User: The target is the ribonuclease P protein component from Alphaproteobacteria.

Target sequence: MTRRADFLAANRGLRAPMPGFVLLVRDRHDGDSMPRLGITVTKKIGGAVVRNRMKRRFRMLAAELLPTEGFEGADHVLIGRQGGIERDYQALRGELSRALRKIGGRRGKPSPEVSQPDPQR

Starting minibinder: GKKAMKKFKKAFFKLARLARKEFRRLKRKGIRWTRRTIERFIRKNKKLVRKFLRLLKKAGASRRILAELIVDNFPSNELFFFGVLVFLLIEQQ

Folding the sequences together gives this model.
């Protein structure tokens, strides 16, 4: 069970799509514990002004959340989506936090809150 | 108010200048920056770090204000380094 498709499926498990972006997390396995950031905003998002604004907003989200909620030894990539062009900043912030928590749960390290889940909370 | 925020920003820019110099020094030497190298930088610059934290508290600067300062003053390749530095300082309070 080492086909490329199975490898790509495992990498998809470290993916959390949100209305404004897709978060990808890739463990580097290189002995470096520092988290890293990548931002991809393609030309289908819009002209340079629109793309630069989105990149700035993503940099702000990353600066605010990733130092404490990001994963050690991993690359974090934020891929812009059209739904993120005019999306409220607080909505994007909540979605990044939720995306990080979702990927954290898949990485298999339980917390007290995960071991006693409350879907309503 | 405004006077405390101005003093805080001045301390932020001084810390940022030294942190940027350290980041670029490590890069020139081919040394990957890590949490450990950031912690060493903090220990080496204790006096400035303590002043920065005191002024941060006095000015009441939020995480959003800090994120704006970081984004406005660091290119993307330095942003994550300084972000980790700042949040390590806050968590050590």
């Amino acid at each position: 069970m080492t086909r490329r498709a199975d490898f790509l499926a495992a990498n998809r498990g470290l993916r959390a799509p949100m209305p404004g972006f897709v978060l990808l997390v890739r463990d580097r396995h290189d002995g470096d514990s520092m988290p890293r950031l990548g931002i991809t905003v393609t030309k289908k998002i819009g002209g340079a002004v629109v793309r630069n604004r989105m990149k700035r907003r993503f940099r702000m989200l990353a600066a605010e959340l990733l130092p404490t909620e990001g994963f050690e030894g991993a690359d974090h990539v934020l891929i812009g989506r059209q739904g993120g062009i005019e999306r409220d900043y607080q909505a994007l912030r909540g979605e990044l936090s939720r995306a990080l928590r979702k990927i954290g749960g898949r990485r298999g390290k339980p917390s007290p809150e995960v071991s006693q889940p409350d879907p309503q909370r | 108010g405004k006077k405390a925020m101005k003093k805080f920003k001045k301390a932020f820019f001084k810390l940022a200048r030294l942190a940027r110099k350290e980041f670029r020094r490590l890069k020139r030497k081919g040394i990957r920056w890590t949490r450990r190298t950031i912690e060493r930088f903090i220990r080496k610059n204790k006096k400035l770090v303590r002043k920065f934290l005191r002024l941060l508290k006095k000015a009441g600067a939020s995480r959003r204000i800090l994120a704006e300062l970081i984004v406005d003053n660091f290119p993307s390749n330095e942003l994550f380094f300084f972000g980790v530095l700042v949040f390590l300082l806050i968590e050590q309070q």

Expert: Every structure and effect described here comes from comparing computer predictions of the complex, not from measurement.

User: What happens on changing the binder's valine 84 to leucine?

Expert: Val84, in helix 4, has no assignable contacts because the starting design has no reliable placement on the target. The variant is expected to be a stronger binder and becomes the parent, the design that further changes build on. Leu84 rests against the target's Pro67, which the longer side chain probably reaches more easily.

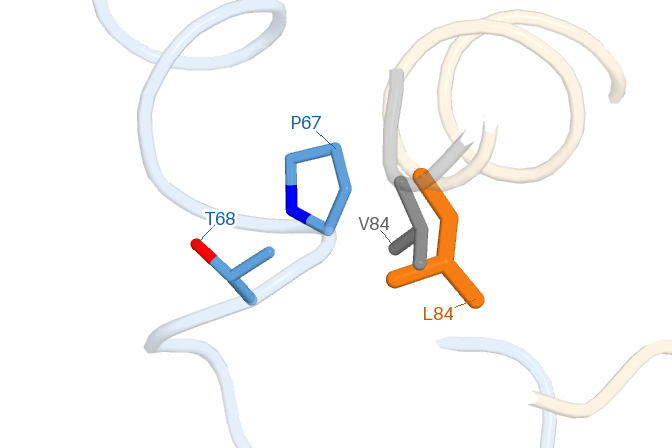
Valine 84 (gray) to leucine (orange) near target Pro67 and Thr68 (blue), with the old binder overlaid on the new pose. Here and below, any dashes link polar atoms that lie close in one sampled model; the description keeps to bonds found in a majority of the models.

User: And valine 71 to phenylalanine?

Expert: Val71, in helix 3, sits against the target's Arg59 and Met60. A much weaker binder is expected, so valine stays. The variant no longer docks convincingly, suggesting that the ring is too bulky to fit against this target helix.

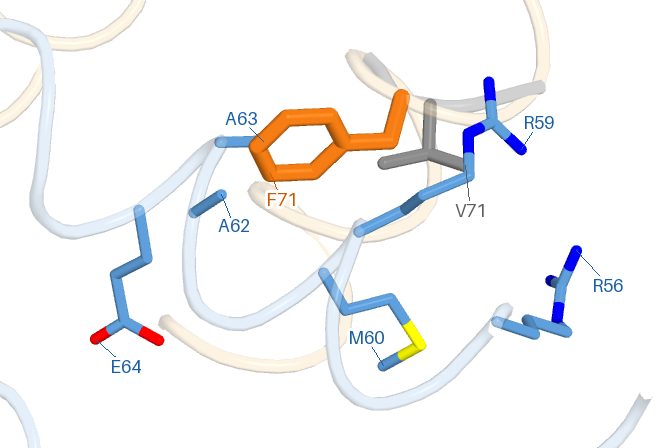
Valine 71 to phenylalanine, overlaid on the parent's pose near target Arg56, Arg59, Met60 and Ala63.

User: What about phenylalanine 87 to tyrosine with leucine 88 to arginine?

Expert: Neither helix 4 residue touches the target consistently in the parent. This variant is expected to bind more strongly, and both changes are kept. Tyr87 meets the target's Pro67 and Thr68, while Arg88 has no regular partner. The binder shifts: its Arg64 leaves the like-charged target Arg57, its Glu68 loses a salt bridge to target Arg56, and its Phe80 leaves Pro67. New packing and less repulsion may outweigh the losses, but neither change can be credited alone.

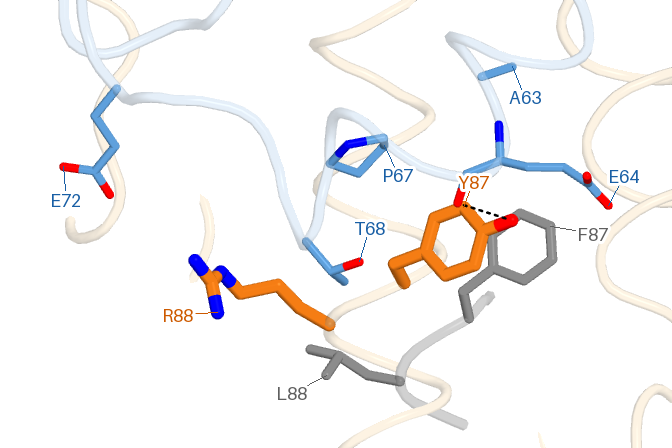
Phenylalanine 87 to tyrosine and leucine 88 to arginine, near target Pro67, Thr68 and Glu72.

User: How does arginine 63 to glutamate fare?

Expert: Arg63, in helix 3, lies against the target's Glu64. Predicted binding is far weaker, and the parent stands. Glu63 forms a salt bridge with target Arg93, but the binder's Arg32 loses contact with target Asp32. Placing a negative charge near Glu64 may cost more than the new bridge returns.

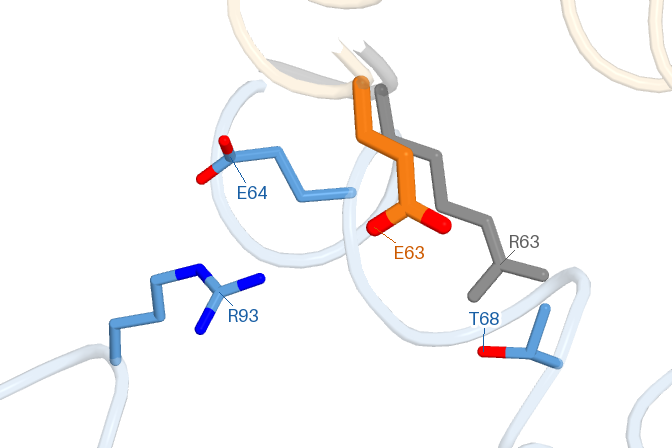
Arginine 63 to glutamate near target Glu64, Thr68 and Arg93, with the old binder overlaid on the new pose.

User: And arginine 32 to aspartate?

Expert: From a binder loop, Arg32 hydrogen-bonds to the backbone of the target's Asp30 and touches its Gly31 and Asp32. The variant is expected to be a weaker binder and is set aside. The new aspartate makes no lasting contact, plausibly because it is short and repelled by this acidic target loop.

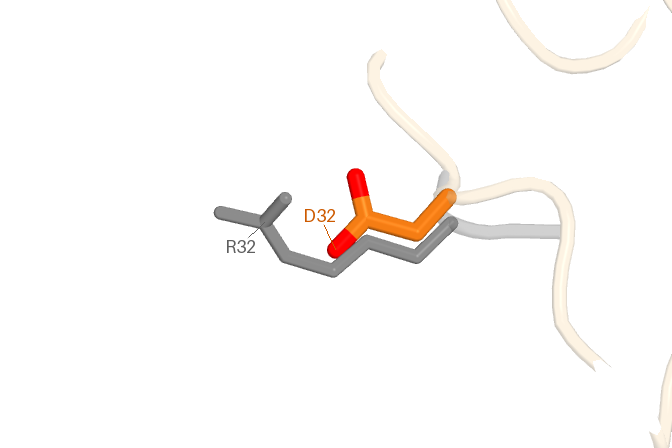
Arginine 32 to aspartate, with the old binder overlaid on the new pose and no target residue close enough to draw.

User: What does phenylalanine 74 to tyrosine do?

Expert: Phe74 sits in a loop with no regular target contact. Binding is predicted to weaken, so phenylalanine remains. Tyr74 finds no partner either, although the binder's Asn77 gains a hydrogen bond to the backbone of target Leu37, and its Glu91 meets target Thr68. These contacts do not explain the decline.

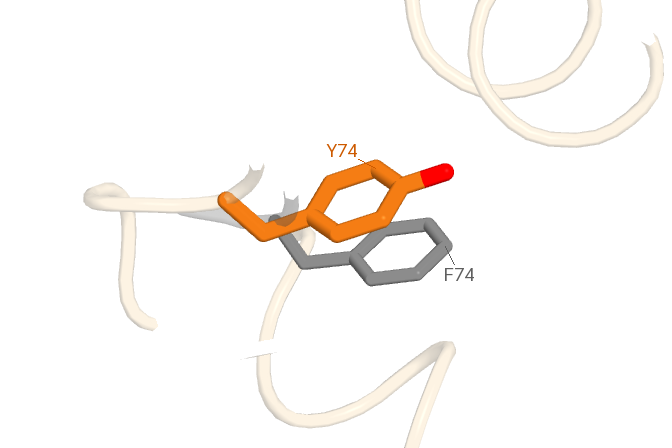
Phenylalanine 74 to tyrosine, with no target residue near enough to show.

User: What about arginine 63 to tyrosine plus phenylalanine 80 to methionine?

Expert: Arg63 touches target Glu64, while Phe80, in helix 4, nestles among the target's Pro35, Arg36, Leu37, Ala62 and Leu66. The pair is expected to make a much weaker binder and is dropped. Tyr63 has no stable contact, and Met80 misses Leu37 and Ala62. Losing the charge, the ring or both could be responsible.

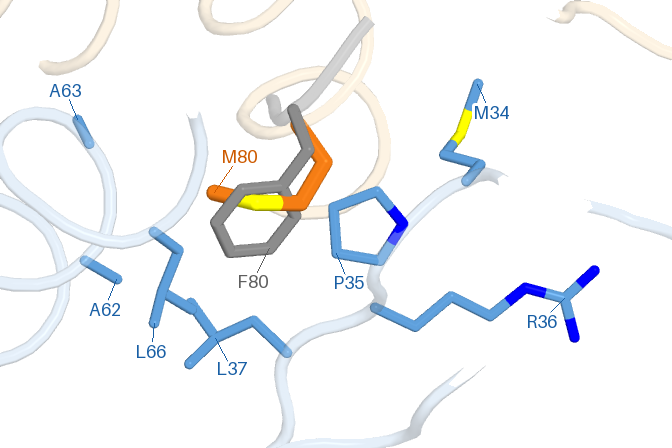
Phenylalanine 80 to methionine among target Pro35, Arg36, Leu37, Ala62 and Leu66.

User: And tyrosine 87 to histidine?

Expert: Tyr87 leans on the target's Pro67 and Thr68. The prediction is a far weaker binder, so tyrosine stays. His87 touches the same residues, which leaves the cause unclear, though its smaller, more polar ring may cover them less well.

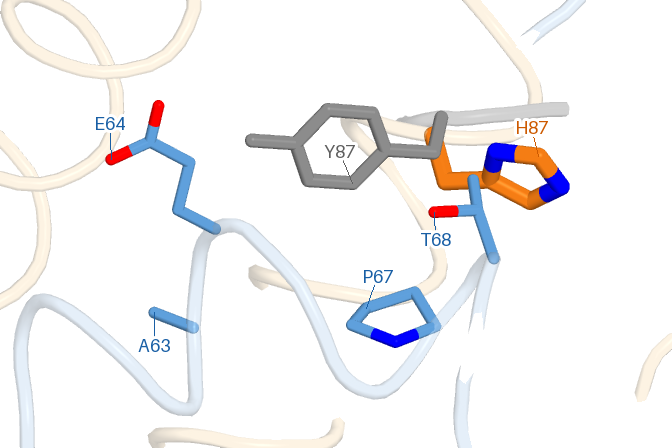
Tyrosine 87 to histidine beside target Pro67 and Thr68.

User: How about aspartate 72 to threonine with arginine 88 to tyrosine?

Expert: Asp72, in helix 3, forms a salt bridge with target Arg56, while Arg88 has no consistent contact. This variant is expected to bind much more weakly and is not kept. Its position on the target becomes uncertain. The lost salt bridge is a plausible cause, but Tyr88 may contribute.

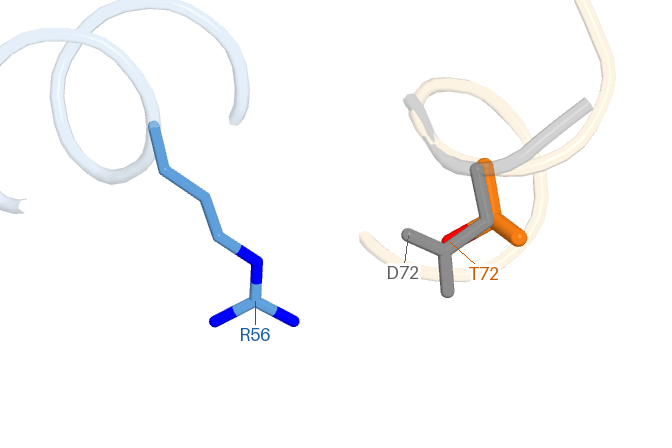
Aspartate 72 to threonine beside target Arg56.

User: What follows from leucine 85 to asparagine?

Expert: Leu85, in helix 4, makes no lasting target contact. The variant is expected to be a much stronger binder and becomes the parent. Asn85 touches target Met34 and hydrogen-bonds to the backbone of target Pro35. The binder repositions, gaining backbone hydrogen bonds from its Trp33 to target Arg36 and from its Arg35 to target Asp32. These bonds probably outweigh the costs: binder Arg32 leaves Asp32 and approaches the like-charged Arg36, and binder Tyr87 leaves target Thr68.

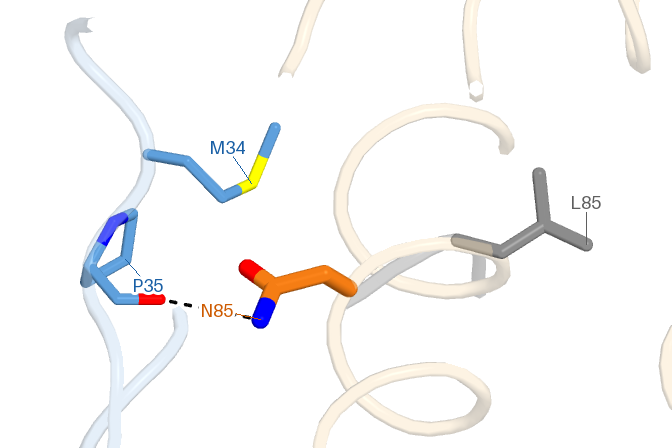
Leucine 85 to asparagine near target Met34 and Pro35, with the old binder overlaid on the new pose.

User: And glutamate 68 to isoleucine?

Expert: Glu68, in helix 3, rests on the target's Met60. Expected binding is about the same, and the parent is retained. Ile68 also touches Met60, and the binder's Arg64 gains a salt bridge with target Glu64. In this pose, position 68 seems to supply packing that either side chain can provide.

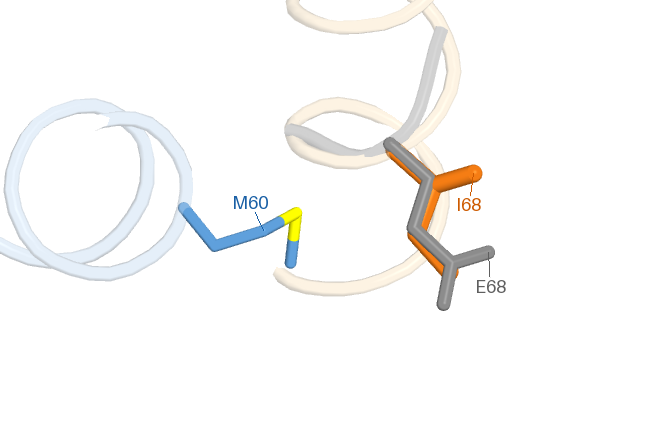
Glutamate 68 to isoleucine beside target Met60.

User: What about phenylalanine 81 to asparagine?

Expert: Phe81, in helix 4, lies against the target's Leu37 and Gly38. A stronger binder is expected, making this the new parent. Asn81 touches target Arg36 and Leu37 and hydrogen-bonds to the latter's backbone. The binder's Arg32 also moves away from Arg36, while its Ile38 loses contact with target Met34. A small amide probably suits this strand because it can pair with backbone groups, as a phenyl ring cannot.

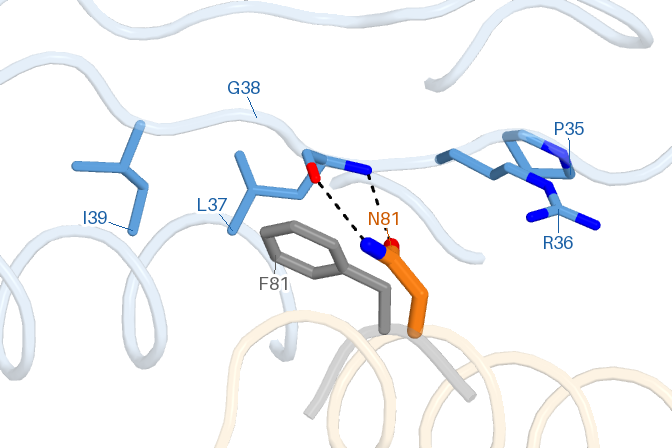
Phenylalanine 81 to asparagine near target Arg36, Leu37 and Gly38.

User: How do tryptophan 33 to isoleucine and asparagine 81 to aspartate fare together?

Expert: Trp33, in a binder loop, covers target Met34 and Arg36 and makes a backbone hydrogen bond to the latter. Asn81 touches Arg36 and bonds to the backbone of target Leu37. Much weaker binding is predicted, so neither change is kept. No dependable pose emerges. Isoleucine offers less surface, and aspartate cannot donate a hydrogen bond as asparagine does, so either could be at fault.

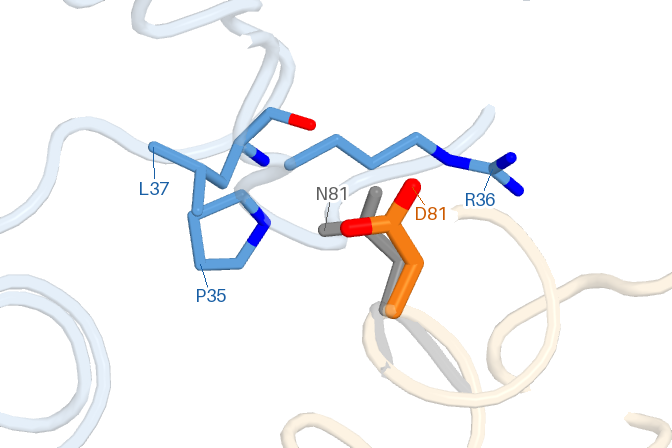
Asparagine 81 to aspartate, overlaid on the parent's pose near target Pro35, Arg36 and Leu37.

User: And arginine 63 to lysine?

Expert: Arg63 still contacts target Glu64. The variant is expected to bind about as well as the parent, which stays. Lys63 only grazes the target's Glu64 and Thr68. Taken with the glutamate and tyrosine variants, this suggests that positive charge matters more here than close packing.

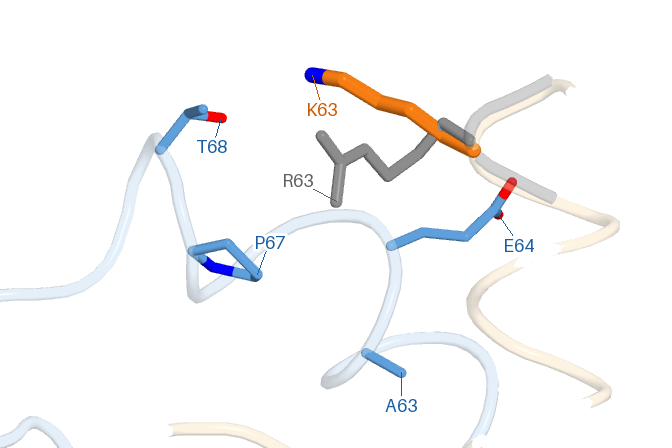
Arginine 63 to lysine near target Glu64 and Thr68.

User: What about arginine 35 to threonine with asparagine 85 to tyrosine?

Expert: Both original residues touch target Met34. Arg35, in helix 2, also makes a backbone hydrogen bond to target Asp32, and Asn85 bonds to the backbone of target Pro35. A far weaker binder is expected, leaving the parent in place.

The new residues keep those contacts, Thr35 adds a hydrogen bond to Asp32, and Tyr85 adds packing against target Pro35 and Arg36. Binder Arg32 gains a salt bridge with target Asp30, but binder Thr34 and Ala67 lose target Asp32 and Glu64, respectively. The contacts do not readily explain so large a drop, and neither change can be singled out.

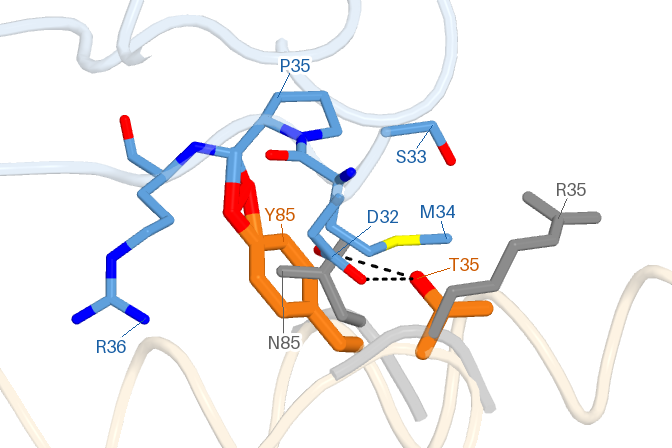
Arginine 35 to threonine and asparagine 85 to tyrosine, near target Asp32, Met34, Pro35 and Arg36.

User: And arginine 88 to histidine?

Expert: In this parent, Arg88 touches the target's Pro35 and Pro67 and forms a salt bridge with its Glu72. Predicted binding is essentially unchanged, so arginine stays. His88 keeps only the Pro67 contact, and binder Arg32 again approaches target Arg36. The salt bridge therefore appears dispensable.

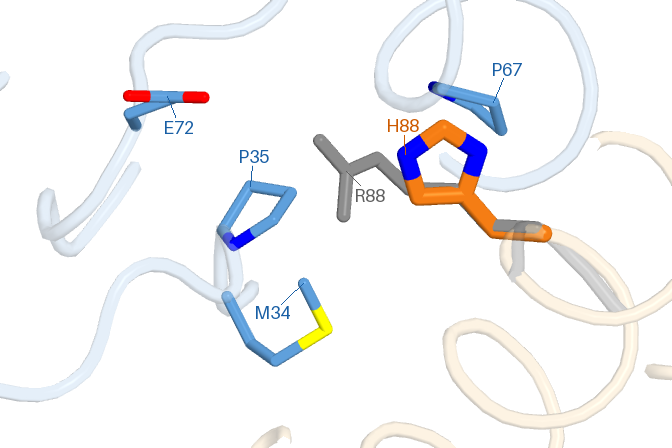
Arginine 88 to histidine near target Pro35, Pro67 and Glu72.

User: Which design ranks highest, and what does this target want from a binder?

Expert: The best design combines valine 84 to leucine, phenylalanine 87 to tyrosine, leucine 88 to arginine, leucine 85 to asparagine and phenylalanine 81 to asparagine. It has a confidently modelled interface and is expected to be a much stronger binder than the start.

Its sequence: GKKAMKKFKKAFFKLARLARKEFRRLKRKGIRWTRRTIERFIRKNKKLVRKFLRLLKKAGASRRILAELIVDNFPSNELFNFGLNVYRLIEQQ

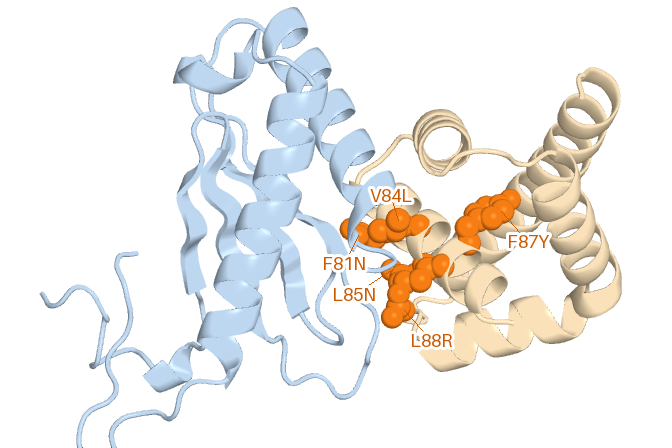
The final complex, with the target pale blue, the binder pale orange and side chains that differ from the start as orange spheres.

The predictions favor hydrogen bonds along the target's loop and strand from Asp32 to Leu37. Asparagines at binder positions 81 and 85 suit that backbone better than the hydrophobic residues they replace, and binder Trp33 and Arg35 add backbone bonds.

Against the target's helix from Arg56 to Glu64 and the nearby Pro67, they favor well-fitted nonpolar side chains on the binder: a small valine at 71, leucine at 84 and probably phenylalanine at 80. They also favor a positive charge at binder position 63, tyrosine over histidine at 87, and possibly aspartate at 72, facing target Arg56. Binder positions 68 and 88 are more tolerant.

The predictions argue against a bulky ring at 71, acidic residues at 32 or 63, and tyrosine at 74. They also disfavor isoleucine at 33 paired with aspartate at 81, and threonine at 35 paired with tyrosine at 85, even though the latter pair adds local contacts.